The target is PncC, a bacterial nicotinamide-nucleotide amidohydrolase. The site is a patch of helices and loops, centred on the end of one helix and the loop that follows it.

Target sequence: MNENSTQIIARLAALACEKQLKICTAESCTGGLIAKSFTELAGSSDWFECGFVTYSNQSKTEMIGVPESVIAEYGAVSEAVVNAMASGALRNSAADVAIAVTGVAGPAGGSDEKPVGTVWIGVASSHQQKASKYHFDGNREAIREAAMRRAIEDALVIIET

The binder is a nanobody (VHH), starting from: EVQLLESGGGLVQPGGSLRLSCAASGFSIVWKDMSWVRQAPGKGPEWVSGIDYDGSNIYYADSVQGRFTISRDNSKNTLYLQMNSLRAEDTAVYYCARTNTRFGVFTPEDSTIASRGQGTLVTVSS

Backbone model:
Amino acid sequence: MNENSTQIIARLAALACEKQLKICTAESCTGGLIAKSFTELAGSSDWFECGFVTYSNQSKTEMIGVPESVIAEYGAVSEAVVNAMASGALRNSAADVAIAVTGVAGPAGGSDEKPVGTVWIGVASSHQQKASKYHFDGNREAIREAAMRRAIEDALVIIET
Amino acid sequence: EVQLLESGGGLVQPGGSLRLSCAASGFSIVWKDMSWVRQAPGKGPEWVSGIDYDGSNIYYADSVQGRFTISRDNSKNTLYLQMNSLRAEDTAVYYCARTNTRFGVFTPEDSTIASRGQGTLVTVSS
Repeated sequence: MNENSTQIIARLAALACEKQLKICTAESCTGGLIAKSFTELAGSSDWFECGFVTYSNQSKTEMIGVPESVIAEYGAVSEAVVNAMASGALRNSAADVAIAVTGVAGPAGGSDEKPVGTVWIGVASSHQQKASKYHFDGNREAIREAAMRRAIEDALVIIET
Repeated sequence: EVQLLESGGGLVQPGGSLRLSCAASGFSIVWKDMSWVRQAPGKGPEWVSGIDYDGSNIYYADSVQGRFTISRDNSKNTLYLQMNSLRAEDTAVYYCARTNTRFGVFTPEDSTIASRGQGTLVTVSS
């Protein structure tokens, strides 16, 4: 884990502890990178509750209750699915805040409408839920790392309000 | 910090009614499935009723079906149990708990016990 990622995760951890919040993750394209990076910090059990790695579409439904009809209608890389992933992660854990990520990390799997690098990031709390669409450049590793950093930044914004 | 506070219990005659409340503090029930569990004297815990986070699905144990009604008010962070046509066998301490209701079934050892409060005593007696 690089220095910039360590710094932003430490900021999230401090804020979550200050507000007495537990965080969970629901990861698809990042493959568990966010949860792994969170648990690299000492004391992560004080603020990190759990992570779901819902890599396949079926696992989104089976693990965290994303409706099959929503996946079928909008596709896995969509606002509707990332929001359902975030709320589903909250429903299936003791966490107060969920960070969800779904996207096309490549090198294959892109389309004209959802090219490689397209990532939806969703954050949900008891007060609000927000999803945002991003495009990240680079190879699979670069896309996954950028998605993680952006997801943490989006979570910071939601928790600070 | 995280607390569930049950209230509304008491002594009631057979056939009577009571309304239980469970006020949550230190966390929000907005995205959480919730249940009522009861424990009669000298017996193990028994799941009574559950409700999904948005109220879309509601579940009852066979022993209370048609007599009890579970509800929630997310804006007040509160769970309710309306108990009608009470019987002597309904005598128990009643607890609320965060549960997983996605499959409509749960084991009382896991989710229900870990999250429950101190409970509220319901006594049904002549």

All structures and binding outcomes here are computed predictions, and none comes from an experiment. Residues are numbered sequentially along each chain, not by an antibody scheme. Each design is made from the current lead and compared with it, beginning with the starting nanobody.

Changing D to N at position 52, in CDR2, is predicted to weaken binding greatly. Binder D52 forms a salt bridge with target R91, whereas the N52 variant cannot be placed reliably on the target. Asparagine is about the size of aspartate but neutral, which suggests that the charge is what matters.

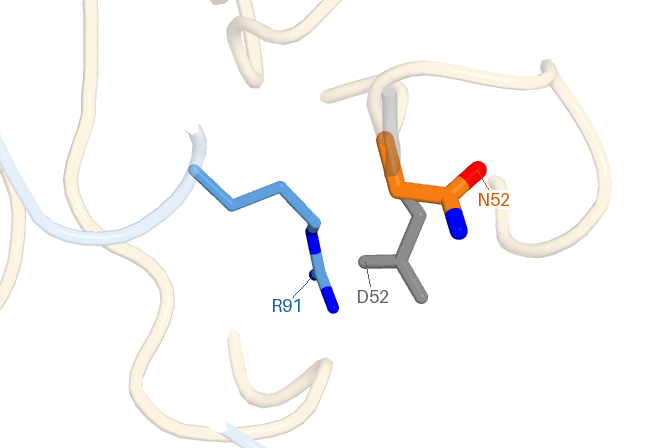
D to N at position 52 beside target R91, with the old side chain in gray, the new one in orange and the target in blue. The close-ups each come from a single predicted structure, whose polar contacts are dashed; the discussion ignores those that don't recur across predictions.

With Y to W at position 53, also in CDR2, computed binding goes down. Binder Y53 rests against target R91, and with tryptophan the binding geometry becomes uncertain. Both rings can stack on arginine, so the larger one may simply fit this space less well.

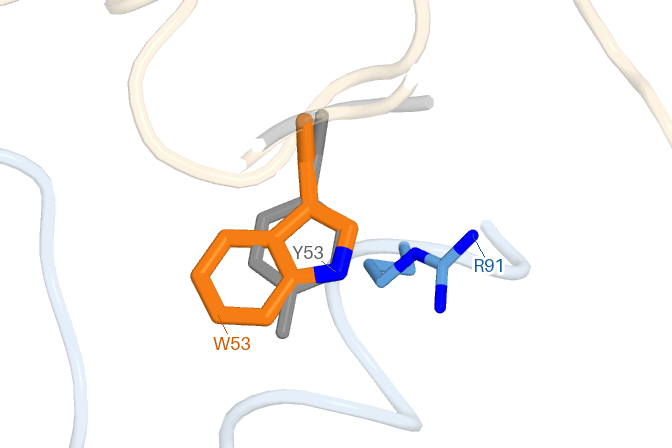
Y to W at position 53, shown with target R91.

The substitution F to G at position 103, in CDR3, is predicted to be neutral, and it is not kept. Binder F103 only grazes target E62, while G103 makes a backbone-to-backbone hydrogen bond with it. The new bond may offset the loss of a ring that has little contact in this setting.

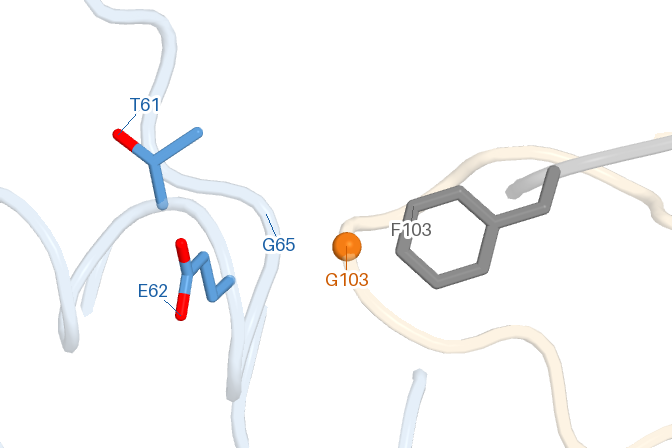
F to G at position 103 near target T61, E62 and G65, with the old binder laid onto the new pose.

Combining D to K at position 52 with R to T at position 98 makes predicted affinity fall sharply. In the current lead, D52 pairs with target R91, and R98 in CDR3 hydrogen bonds to the backbone of target S93 and lies against A94. The variant has no dependable pose. Lysine would put a positive charge near target R91 and threonine is probably too short to replace arginine, but their effects cannot be separated.

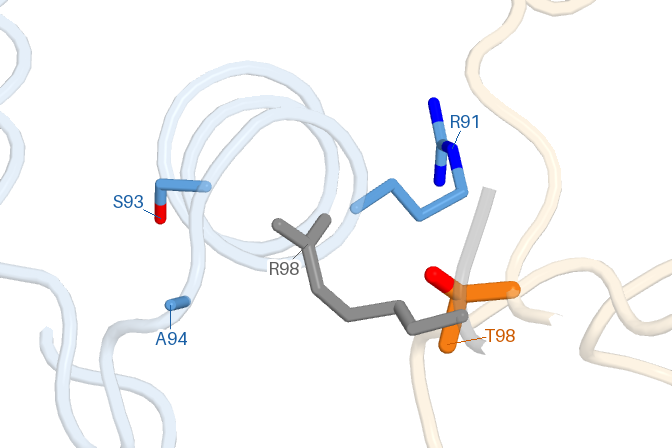
R to T at position 98, shown with target R91, S93 and A94.

When T to V at position 99 is paired with N to L at position 100, computed binding goes up, and this design becomes the current lead. Neither original CDR3 residue holds a steady contact with the target. Now V99 brushes target R91 and L100 packs against target N92, although binder D33 loses its packing on R91 and keeps only the salt bridge. Added nonpolar contact may help, but this comparison does not show which substitution is responsible.

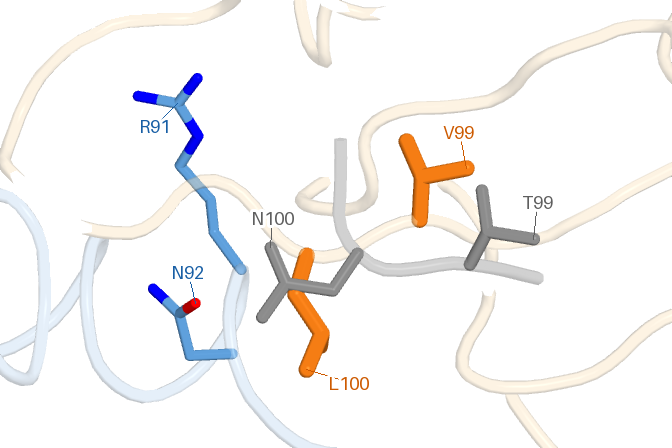
T to V at position 99 and N to L at position 100, shown with target R91 and N92.

Together, W to L at position 31 and T to Y at position 101 are predicted to be strongly deleterious. Binder W31, in CDR1, lies against target S87, L90 and Q129 and hydrogen bonds to the backbone of S125. Binder T101, in CDR3, only skims target R91 and N92. No trustworthy complex emerges for the variant. Leucine lacks the broad ring and its hydrogen bond donor, while tyrosine adds bulk, and either could be at fault.

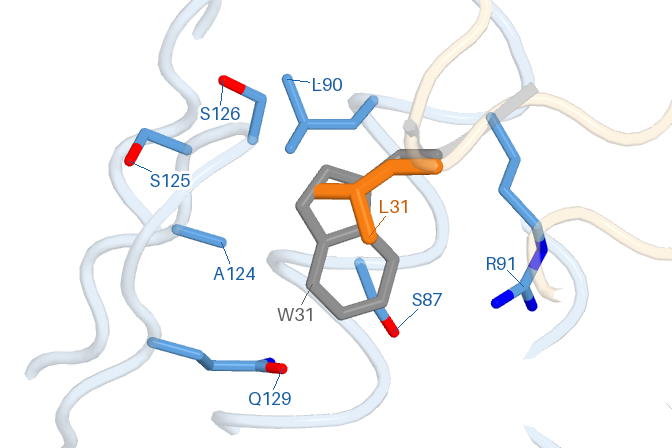
W to L at position 31 among target residues including S87, L90, S125 and Q129.

Predicted affinity falls steeply with D to E at position 33, in CDR1. Binder D33 makes a salt bridge with target R91, and the E33 variant finds no clear position on the target. The charge is unchanged and the side chain is just one methylene longer, so this pairing seems to depend on exact reach.

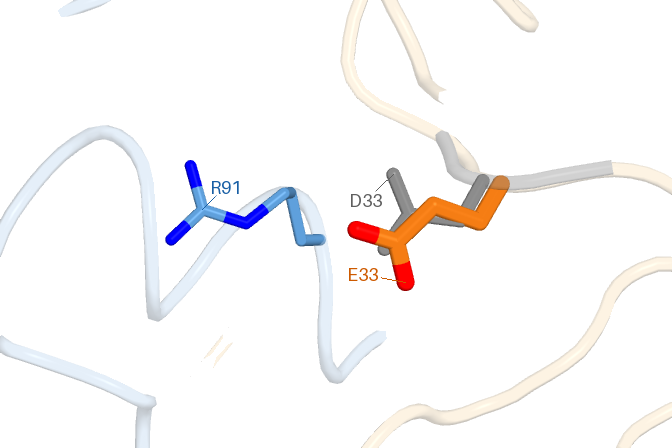
D to E at position 33, shown with target R91.

A design carrying W to L at position 31 and K to L at position 32 is predicted to weaken binding severely. Besides the contacts of W31, the current lead has hydrogen bonds from K32 to the target backbone at L90, S93 and A95. Lysine's ammonium group suits the carbonyls exposed where a helix ends, and a leucine side chain cannot bond to them. The variant's placement is uncertain, and the loss cannot be assigned to either substitution alone.

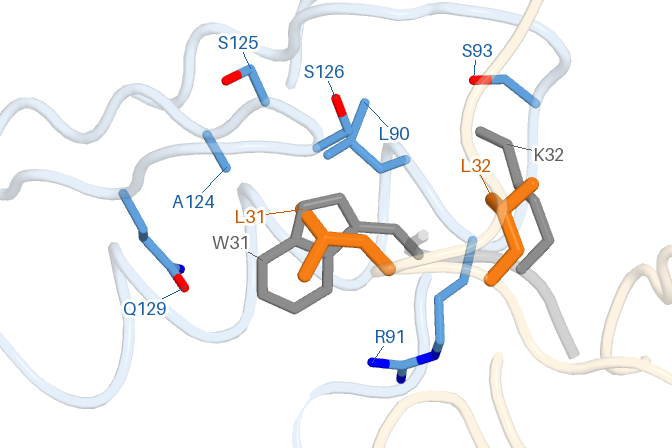
W to L at position 31 and K to L at position 32, with target residues including L90, S93, S125 and Q129.

For F to R at position 27, in CDR1, computed binding goes down. Binder F27 has only glancing contact with target A94 and D96. R27 packs against target D96, forms a salt bridge with it and hydrogen bonds to the backbone of target Q20. These added contacts do not explain the result. One possibility is that phenylalanine supports the shape of CDR1, as it often does in antibodies.

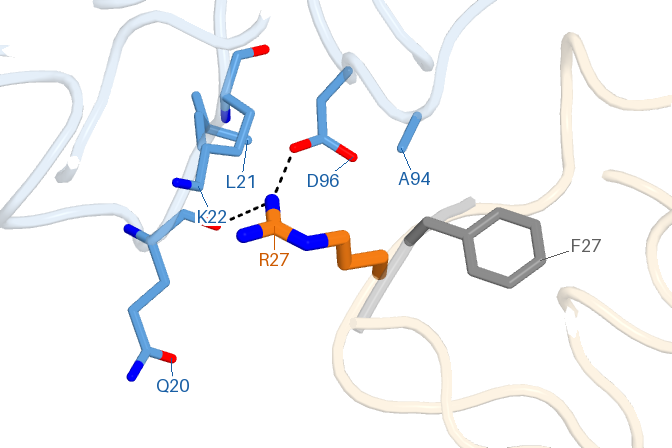
F to R at position 27, shown with target Q20, L21, K22, A94 and D96.

Made on the lead that carries V99 and L100, F to G at position 103 is predicted to be deleterious. Here binder F103 packs against target E62, and glycine keeps no lasting contact in its place. The same substitution was neutral earlier, so its cost appears to depend on how the rest of CDR3 positions the ring.

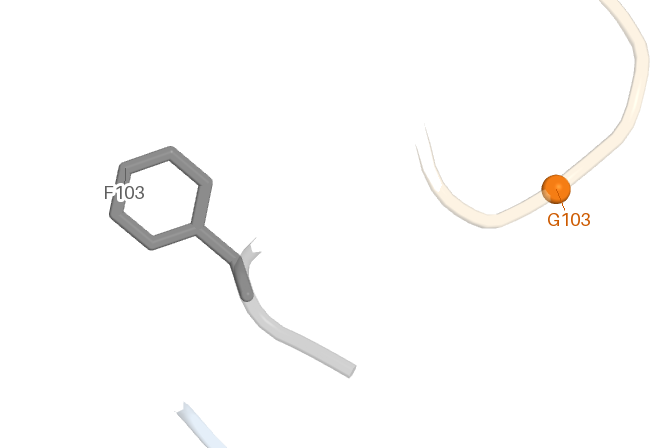
F to G at position 103, with the old binder laid onto the new pose and no target residue close enough to draw.

Substituting V to Y at position 99 makes predicted affinity fall. The light touch of binder V99 on target R91 disappears, and tyrosine gains no stable contact of its own. A large ring may be harder to accommodate in this part of CDR3 than a small branched side chain.

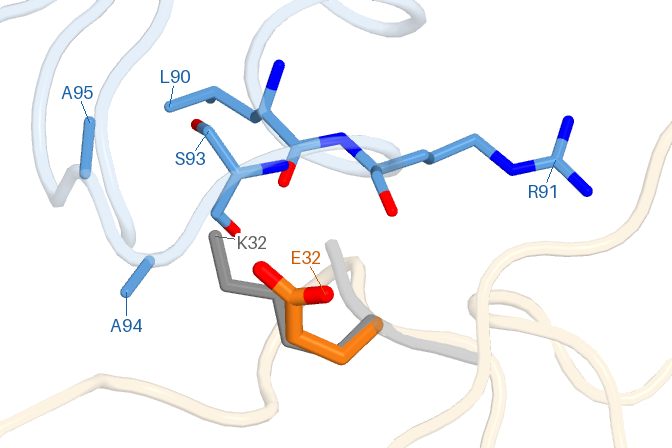
V to Y at position 99, with no target residue near enough to be shown.

The change D to N at position 110, in CDR3, is predicted to strengthen binding, and it is carried forward in the current lead. Neither residue has a persistent contact with the target, though elsewhere binder D33 regains its packing against target R91. Direct contacts do not account for the gain. Removing the charge may alter how the loop settles.

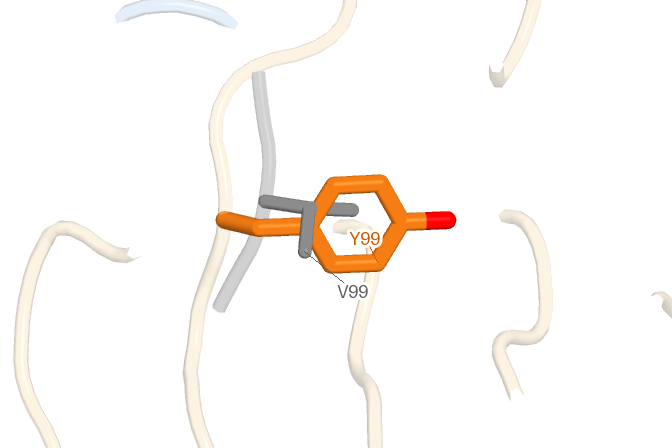
V to Y is replaced here by the view that follows.

With W to H at position 31, predicted affinity falls.

Correction of the passage from position 110 onward is not needed for the outcomes, which continue below.

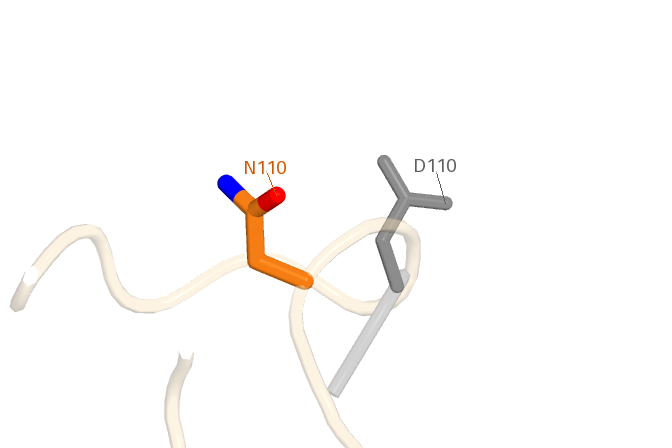
D to N at position 110, with no target residue within drawing distance.

The design with W to H at position 31 is predicted to be deleterious. Histidine keeps the packing on target L90 and the hydrogen bond to the backbone of target S125, and it adds a backbone-to-backbone bond with target R91. It loses tryptophan's contacts with target S87 and Q129, which suggests that the smaller ring covers too little of this surface.

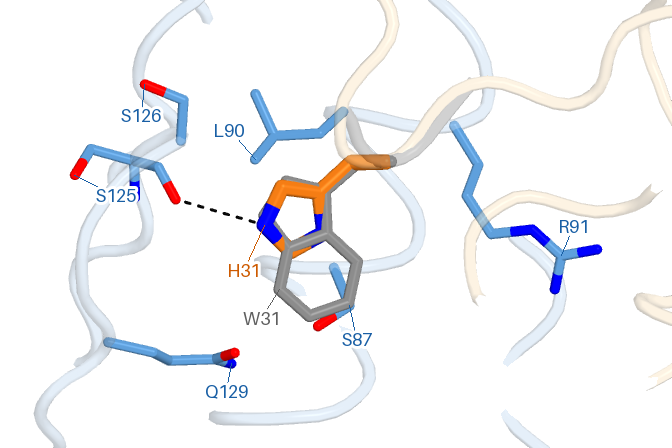
W to H at position 31, shown with target S87, L90, R91, S125, S126 and Q129.

Computed binding goes up with L to N at position 100, which restores the starting residue and gives the new current lead. Both side chains pack against target N92, and the differences appear nearby. Binder R98 now packs against target S93, binder T101 makes a backbone hydrogen bond to target N92, and binder F103 bonds backbone to backbone with target E62. Asparagine may let CDR3 sit more closely on this polar surface. The result also hints that the earlier paired gain owed more to V99 than to L100, although V99 is never introduced alone.

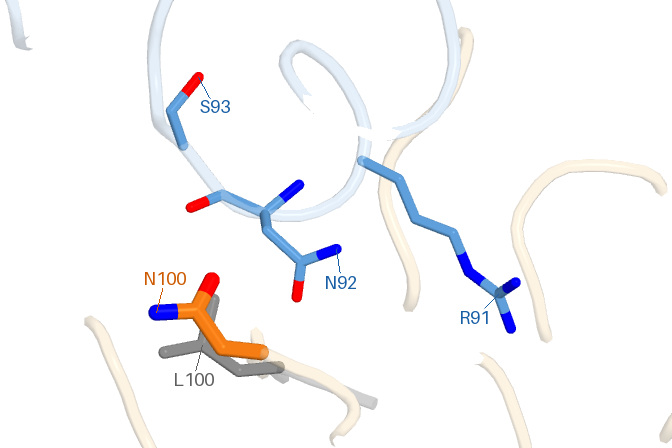
L to N at position 100, shown with target R91, N92 and S93.

Pairing W to Y at position 31 with T to H at position 101 is predicted to weaken binding greatly. Binder Y31 lies against target S87, L90 and S125 but lacks tryptophan's hydrogen bond to the S125 backbone. Binder H101 only brushes target N92, where T101 made a backbone hydrogen bond. Each position loses a bond, and either or both may account for the drop.

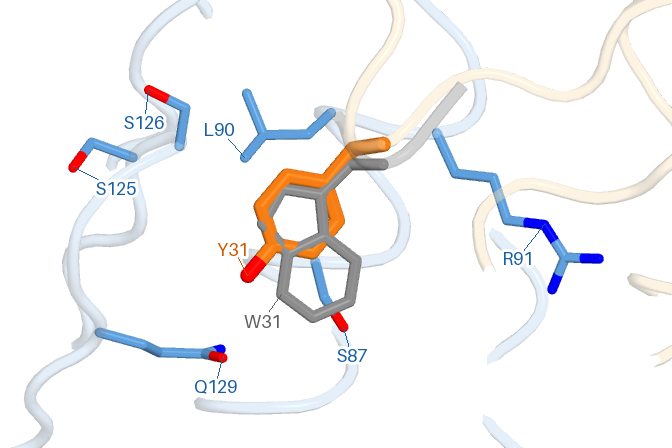
W to Y at position 31, shown with target S87, L90, R91, S125, S126 and Q129.

The best design overall differs from the start by T to V at position 99 and D to N at position 110. Its predicted binding is far stronger than that of the starting nanobody, and its interface is modelled with confidence.

Final sequence: EVQLLESGGGLVQPGGSLRLSCAASGFSIVWKDMSWVRQAPGKGPEWVSGIDYDGSNIYYADSVQGRFTISRDNSKNTLYLQMNSLRAEDTAVYYCARVNTRFGVFTPENSTIASRGQGTLVTVSS

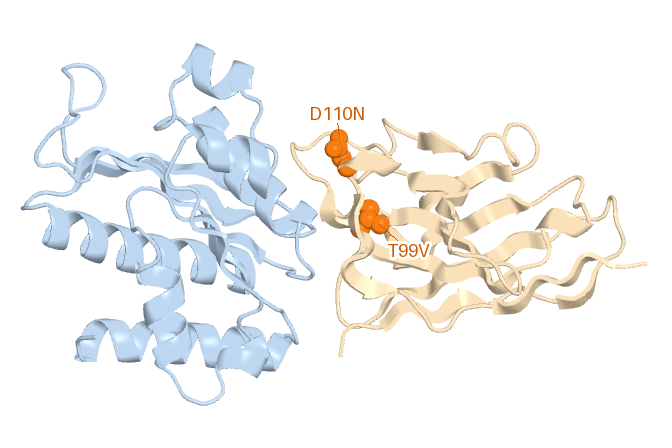
The whole final complex, with the target in pale blue, the binder in pale orange and the side chains that differ from the start as orange spheres.

The predictions favor a binder that surrounds target R91 and hydrogen bonds to the exposed backbone nearby. Around R91, they favor aspartates at binder positions 33 and 52 and tyrosine at 53. Tryptophan at binder position 31 both covers target S87 and L90 and bonds to the S125 backbone. Binder K32 and R98 supply long hydrogen bond donors for the helix end and its loop, although each is changed only alongside another substitution. In CDR3, the preferred combination is a small valine at 99, polar N100 and T101 beside target N92, phenylalanine at 103 against target E62, and neutral asparagine at 110. The predictions argue against neutralizing binder D52, lengthening D33, shrinking the ring at 31, placing larger rings at 53 or 99, or trading F27 for arginine, even though that adds contacts.